Student: The target is the Mycobacterium protein annotated as polyketide cyclase / dehydrase and lipid transport.

Target sequence: MSSLVGGLVSPAAIRASVTEYDGRDEAATAWTVYAVTGTALAYVDVAFDQRDYTLEVERDVPMYRGQYANATVRAAWVRPLHRITELTIGERGLTEHGRWVFAAKVWFADVAEPVALPDQTRIYNEHQLDRVDALLHAIRDAIGAAPG

Starting minibinder: MPLTPRELLERALSGPRPGDSPRIARLMRERYESDDPEGQFELARAVAAFVAARTGSEELLRVVLDS

A model of the two together, with the target as the first chain:
């Protein structure tokens, strides 16, 4: 990653992000993050072995044995935006309020599998939809700025 | 007093000491439920920093620290 010069505009500052939480399996509660900076798309997926910590759960852990919550990193990578070759739109939908929602994928040079972005057709929270829109816009801007 | 993203993930990385885990889990959930865009960026950084530390990824750490 190159840093900008002069005014020290921080291009690595996260410009858009989407965080998802999946607590349906209380033994493997998952956090996923998509984050776009001026130069990169970062993705992480981590699962913790408990959904919520409570005083009862901590009391059941023998303090004299020093136990703690475990986490499994299921995916982690950073890829340069300039390596994106294509953004494809798969499923499209329309909400009851007339809002377009998308299931989009990002394709990277020399990577066979595309990256699925958060599927807006399955998101109902308006603020989360806005965050995915911002993520899509940031990626599109990076592709459109390929010469400069 | 909100914890910085680094402090939040340092607690998560250290594992729970007696009495610490409920506070850490609650703080992560509170940030996730926030409508505040800065709260969402802090959460994203916190999760990414945790993963960077766990995996040793310098690239991911730069994303977190340079932001």
């Amino acid at each position: 990653m190159s840093s900008l010069v002069g005014g020290l505009v921080s291009p690595a500052a996260i410009r858009a992000s989407v965080t998802e939480y999946d607590g349906r399996d209380e033994a493997a509660t998952a956090w996923t993050v998509y984050a776009v900076t001026g130069t990169a798309l970062a993705y992480v997926d981590v699962a913790f072995d408990q959904r919520d910590y409570t005083l009862e759960v901590e009391r059941d852990v023998p303090m004299y044995r020093g136990q703690y919550a475990n986490a499994t990193v299921r995916a982690a990578w950073v890829r340069p935006l300039h390596r994106i070759t294509e953004l494809t739109i798969g499923e499209r939908g329309l909400t009851e309020h007339g809002r377009w929602v998308f299931a989009a994928k990002v394709w990277f040079a020399d990577v066979a599998e595309p990256v699925a972005l958060p599927d807006q057709t399955r998101i109902y929270n308006e603020h989360q939809l806005d965050r995915v829109d911002a993520l899509l816009h940031a990626i599109r801007d990076a592709i459109g700025a390929a010469p400069g | 007093m909100p914890l910085t993203p680094r402090e939040l993930l340092e607690r998560a990385l250290s594992g729970p000491r007696p009495g610490d885990s409920p506070r850490i889990a609650r703080l992560m959930r509170e940030r996730y439920e926030s409508d505040d865009p800065e709260g969402q960026f802090e959460l994203a950084r916190a999760v990414a920093a945790f993963v960077a530390a766990r995996t040793g990824s310098e690239e991911l750490l730069r994303v977190v620290l340079d932001s």

Tutor: Every structure and effect here is a model's prediction, untested by experiment.

Student: What happens with P to R at position 22 and L to F at position 43 of the binder?

Tutor: P22, in helix 2, rests on the target's Y53, and L43, in helix 3, on its T19 and W31. The mutant ranks worse. It has no reliable placement on the target, so contacts cannot tell us which mutation is responsible.

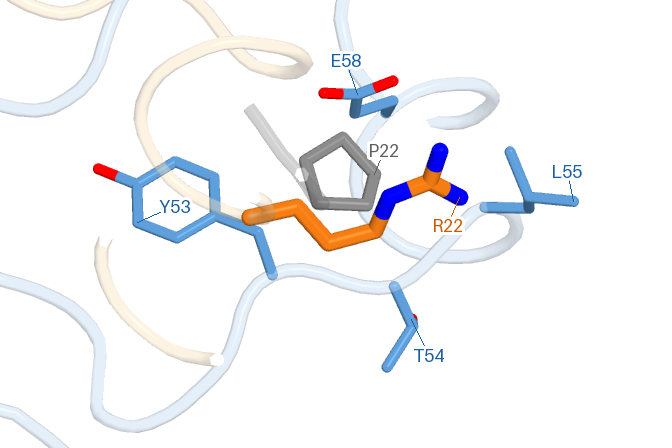
P to R at position 22, with the old side chain gray, the new one orange and target residues Y53, T54, L55 and E58 blue. Each close-up shows one of several predicted models, with close polar atoms joined by dashes; the text counts only contacts that most of the models share.

Student: And P to H at position 22 with V to W at position 51?

Tutor: P22 touches target Y53, while V51, in helix 3, sits against target V44, V46 and V73. The predicted effect is strongly negative, with no dependable pose. Tryptophan may be too large for that valine cluster, though the pair doesn't isolate it.

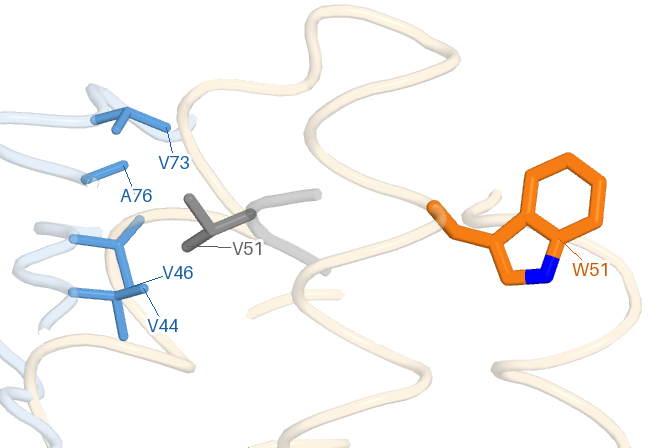
V to W at position 51, beside target V44, V46, V73 and A76.

Student: What about Q to D at position 40 with L to F at position 43?

Tutor: In helix 3, Q40 contacts target R131, and L43 target T19 and W31. This mutant comes out far behind and cannot be placed with confidence. Both mutants containing F43 lose ground, so the ring may fit poorly, but each has a second mutation.

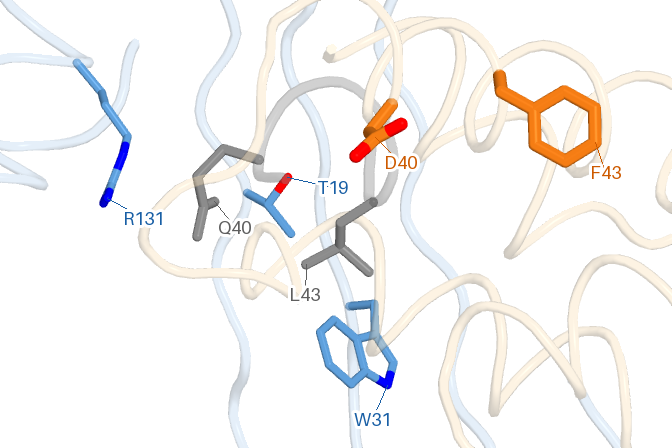
Q to D at position 40 and L to F at position 43, with target T19, W31 and R131.

Student: How about P to Q at position 22 and V to I at position 63?

Tutor: P22 lies on target Y53, and V63, in helix 4, on target A42 and V78. The mutant ranks better and becomes the parent sequence, on which further mutations are made. The binder shifts: Q22 keeps Y53, and I63 reaches target I14, T37 and V78. Isoleucine's extra carbon may fill that largely nonpolar patch better, although either mutation could contribute.

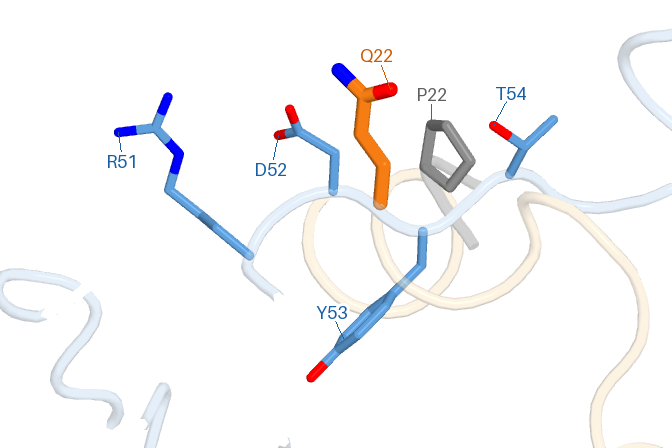
P to Q at position 22, near target R51, D52, Y53 and T54.

Student: What does R to F at position 11 do?

Tutor: R11, in helix 1, has no consistent contact with the target. The ranking is about level, so the parent sequence stays. F11 finds no partner either, which probably explains why so different a side chain matters so little.

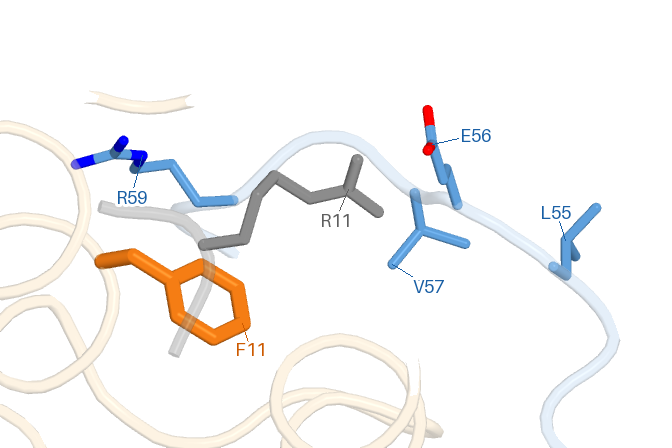
R to F at position 11, with target L55, E56, V57 and R59.

Student: And S to A at position 21?

Tutor: S21, in helix 2, only grazes target Y53. This mutant comes out ahead in the prediction, and A21 joins the parent sequence. It nestles against target F48, and elsewhere the binder's D35 and D66 gain hydrogen bonds to target N125 and S10. Removing the hydroxyl likely suits a spot beside a hydrophobic ring.

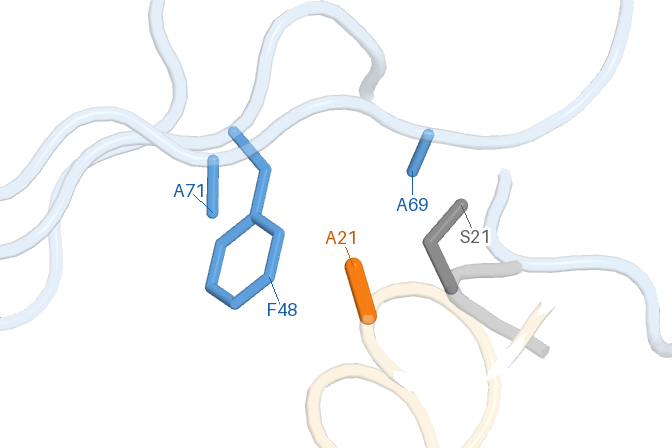
S to A at position 21, beside target F48, A69 and A71.

Student: What about I to A at position 63?

Tutor: I63 spans target I14, T37 and V78. The predicted effect is negative. Alanine keeps only V78 and the binder moves, suggesting that this patch needs a larger hydrophobic side chain.

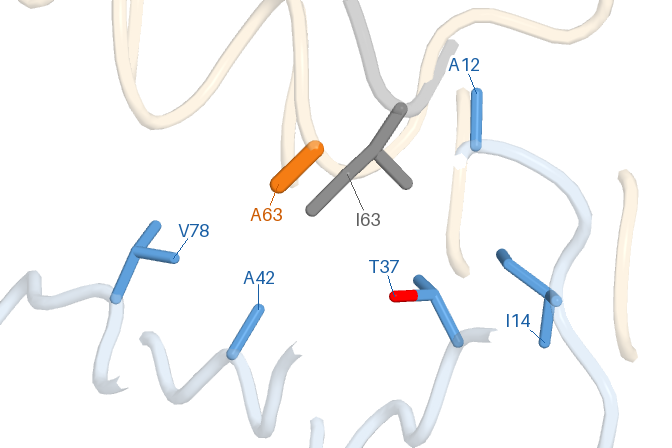
I to A at position 63, among target A12, I14, T37, A42 and V78.

Student: How does R to M at position 29 fare with L to R at position 43?

Tutor: R29, in helix 2, leans on target W31 and hydrogen-bonds to the backbone of target R51. L43 touches target T19. The mutant ranks far worse, without a trustworthy pose. Methionine cannot donate that hydrogen bond, and arginine puts a charge where leucine packs; either might be costly.

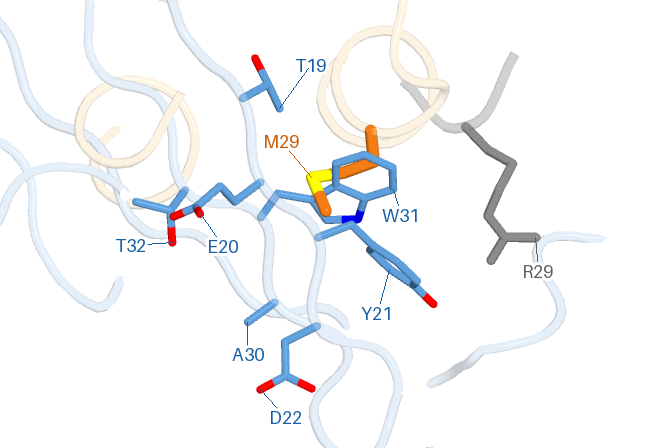
R to M at position 29, near target T19, E20, Y21 and W31.

Student: And R to V at position 26 with D to N at position 35?

Tutor: R26, in helix 2, bonds to the target's Y53 backbone, touches its L55 and forms a salt bridge with its E58. The loop residue D35 meets target N125 and H127 and pairs with R131. This mutant falls behind. V26 still touches Y53 and L55, and N35 touches H127, but both salt bridges and the hydrogen bonds disappear, a plausible cause.

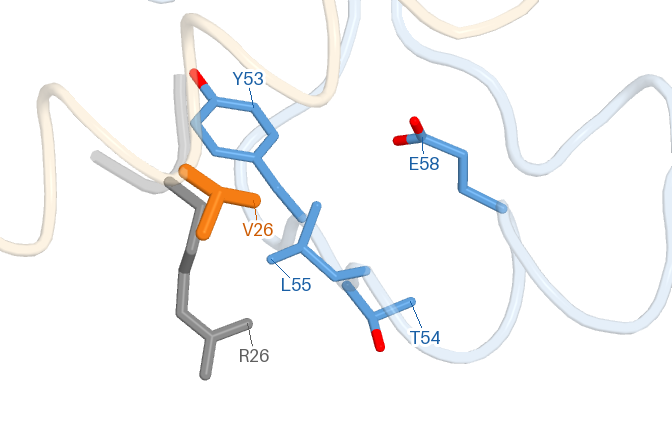
R to V at position 26, beside target Y53, T54, L55 and E58.

Student: What about Q to H at position 22 and V to L at position 47?

Tutor: Q22 contacts target Y53 and A69, and V47, in helix 3, target V33. The predicted effect is strongly positive, and both mutations enter the parent sequence. H22 adds target Y68 and hydrogen bonds to the backbone of target T54 and A69. L47 reaches target V46, while the binder's A44 takes over V33. A ring that both packs and bonds probably suits this tyrosine-lined site, and leucine may fit the strand surface better, but their shares are inseparable. It also makes W51 the likelier culprit in the earlier H22 mutant.

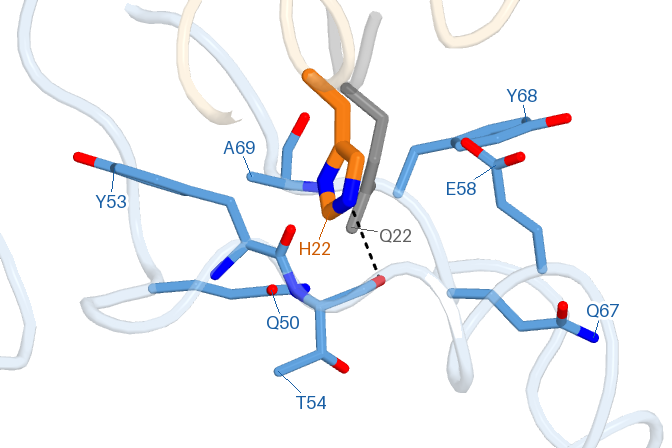
Q to H at position 22, among target Y53, T54, Y68 and A69.

Student: How about D to E at position 20 and Q to E at position 40?

Tutor: D20, in helix 2, has no lasting target contact, and Q40 now just brushes target R131. The mutant ranks worse. E20 stays free, while E40 gains a salt bridge to R131 and hydrogen bonds with target S17, V18 and T19. Losses elsewhere may outweigh these: the binder's Y32 gives up its bond to target Y21, and A44 leaves target V33.

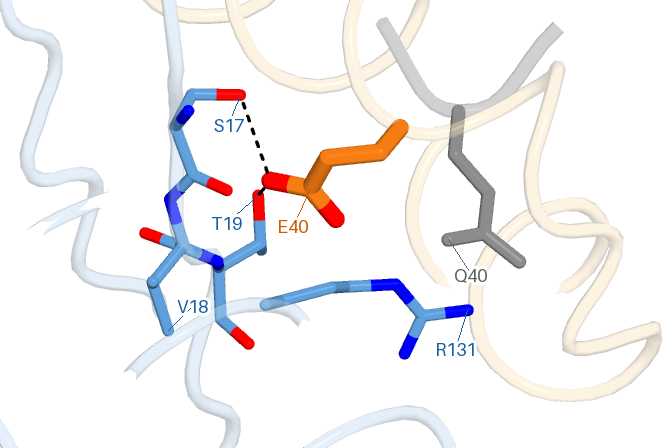
Q to E at position 40, with target S17, V18, T19 and R131.

Student: And L to M at position 60 with D to Q at position 66?

Tutor: Both are in helix 4, L60 against target V44 and V78, and D66 against target A12. The prediction puts this mutant behind. Those contacts persist, and Q66 adds a hydrogen bond to target S10, so they don't explain the result. Flexible methionine may fit less snugly than leucine.

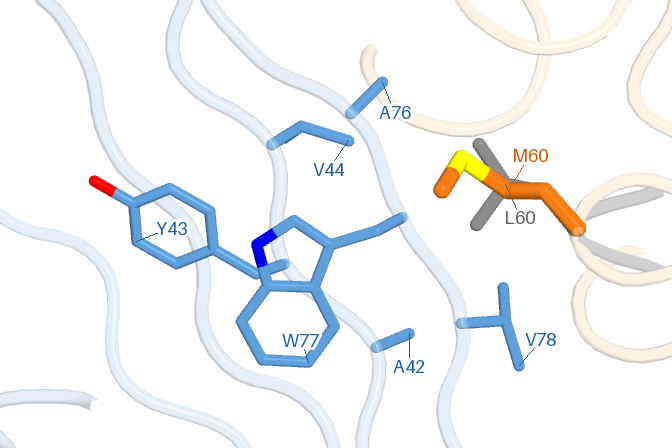
L to M at position 60, near target A42, V44, A76 and V78.

Student: What does S to A at position 34 do?

Tutor: S34 sits in a loop with no regular target partner. The ranking is essentially unchanged, and the mutation isn't kept. A34 also stays clear, so presumably there is nothing for it to pack against, unlike A21.

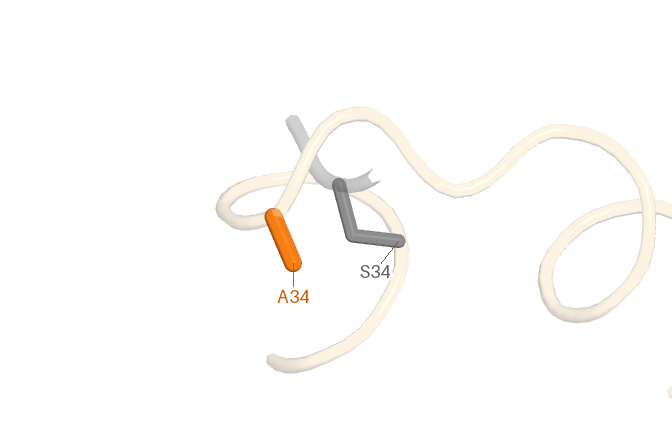
S to A at position 34, with no target residue near enough to draw.

Student: What about M to L at position 28 and L to I at position 60?

Tutor: M28, in helix 2, rests on target W31, and L60 on target V44 and V78. This mutant comes out far behind. The pose changes: L28 keeps W31 and adds target F48, but I60 trades both valines for target A76. Branching nearer the backbone may spoil the fit at 60, though L28 could share the blame.

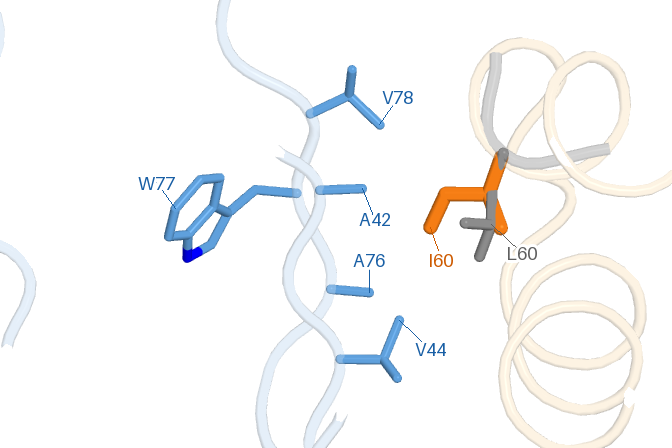
L to I at position 60, beside target V44, A76 and V78.

Student: And R to P at position 23 with L to K at position 60?

Tutor: R23, in helix 2, has a salt bridge to target E58 and a hydrogen bond to target Y68. L60 covers target V44 and V78. The predicted effect is strongly negative, leaving the placement uncertain. Proline cannot make arginine's bonds, and lysine brings charge to a hydrophobic site, so both could hurt.

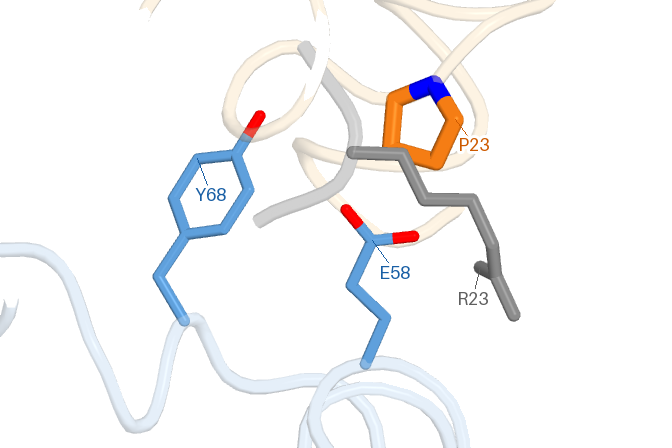
R to P at position 23, with target E58 and Y68.

Student: How does S to E at position 14 fare?

Tutor: S14, in helix 1, doesn't consistently reach the target. The mutant ranks worse. E14 makes no contact either, and although the binder's Y32 loses its bond to target Y21, the contacts offer no clear cause.

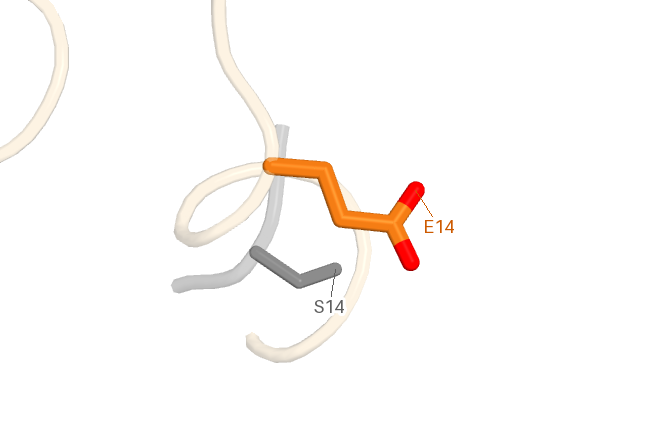
S to E at position 14, with no target residue within drawing range.

Student: And A to R at position 53?

Tutor: A53, in helix 3, has no stable target contact. The prediction is roughly a tie, and the parent sequence stands. R53 doesn't engage the target, so it probably just faces solvent.

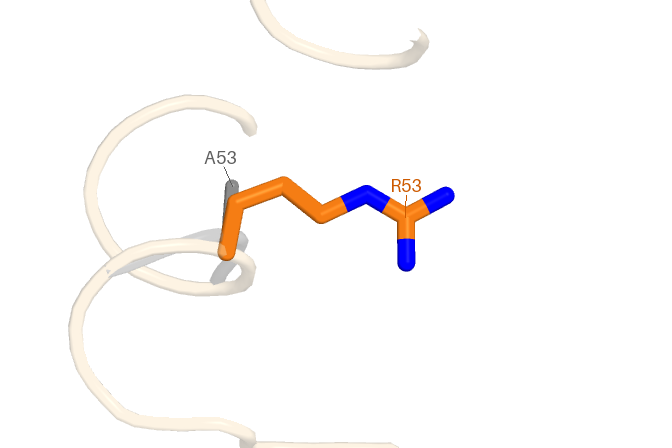
A to R at position 53, with no target residue close enough to show.

Student: What about H to P at position 22 and A to H at position 25?

Tutor: H22 lies against target Y53, Y68 and A69 and bonds to the target backbone. A25, also in helix 2, touches target F48 and Y53. The mutant ranks far worse. P22 loses Y68 and the hydrogen bonds, while H25 gains bonds to target W31, Q50 and R51. These may not repay the loss at 22, or histidine may crowd a space suited to alanine.

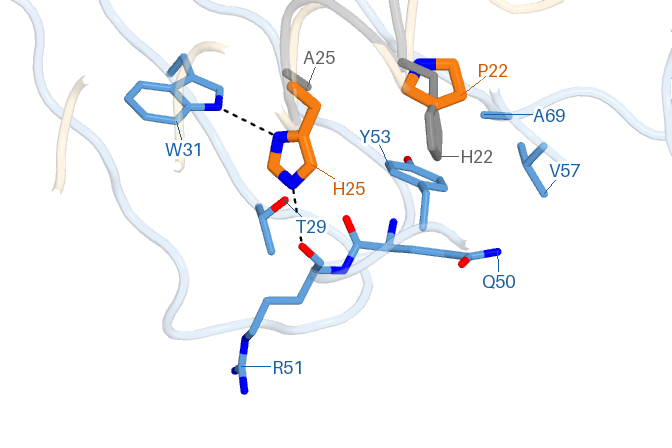
H to P at position 22 and A to H at position 25, among target W31, Q50, R51, Y53 and A69.

Student: What does L to D at position 60 do?

Tutor: L60 sits on target V44 and V78. This mutant lands far behind in the prediction. D60 holds no steady contact, and the binder shifts. Burying a carboxylate against valines is likely too costly, and every other mutant replacing this leucine also ranks lower.

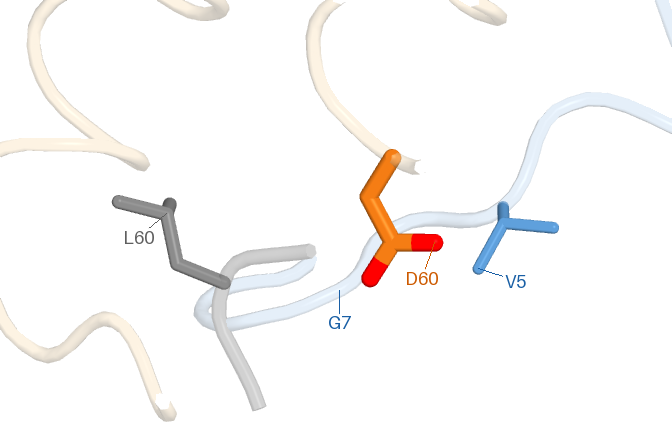
L to D at position 60, with target V5 and G7.

Student: Which design is best overall?

Tutor: The one carrying S to A at position 21, P to H at position 22, V to L at position 47 and V to I at position 63. It ranks far better than the start, with a confidently predicted interface.

Final sequence: MPLTPRELLERALSGPRPGDAHRIARLMRERYESDDPEGQFELARALAAFVAARTGSEELLRIVLDS

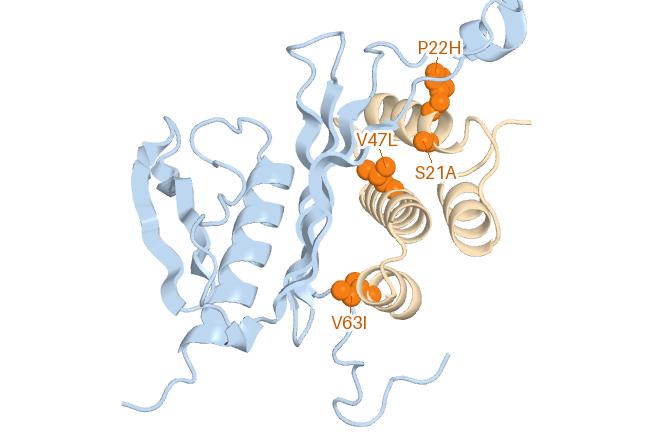
The final complex, with the target pale blue, the binder pale orange and side chains that differ from the start as orange spheres.

Student: So what does this target want from a binder?

Tutor: Along helix 2, the predictions favor a close fit to the target's aromatic rings: alanines at 21 and 25 against F48, histidine at 22 by Y53 and Y68, and the binder's M28, R29 and Y32 around W31. Arginines at 23 and 26 meet target E58 and L55 respectively.

Along helices 3 and 4, they favor medium-sized aliphatic side chains on the target's valine-rich strands: L47, V51, L60 and I63. Single mutations support the choices at 21, 60 and 63; the others rest on paired mutations or contacts alone.

They argue against replacing L60, especially with a charge, and against shrinking I63 to alanine. Less certainly, they disfavor bulky rings at 25, 43 and 51. Mutations away from the interface bring no predicted gain here, and extra hydrogen bonds do not by themselves make a design rank better.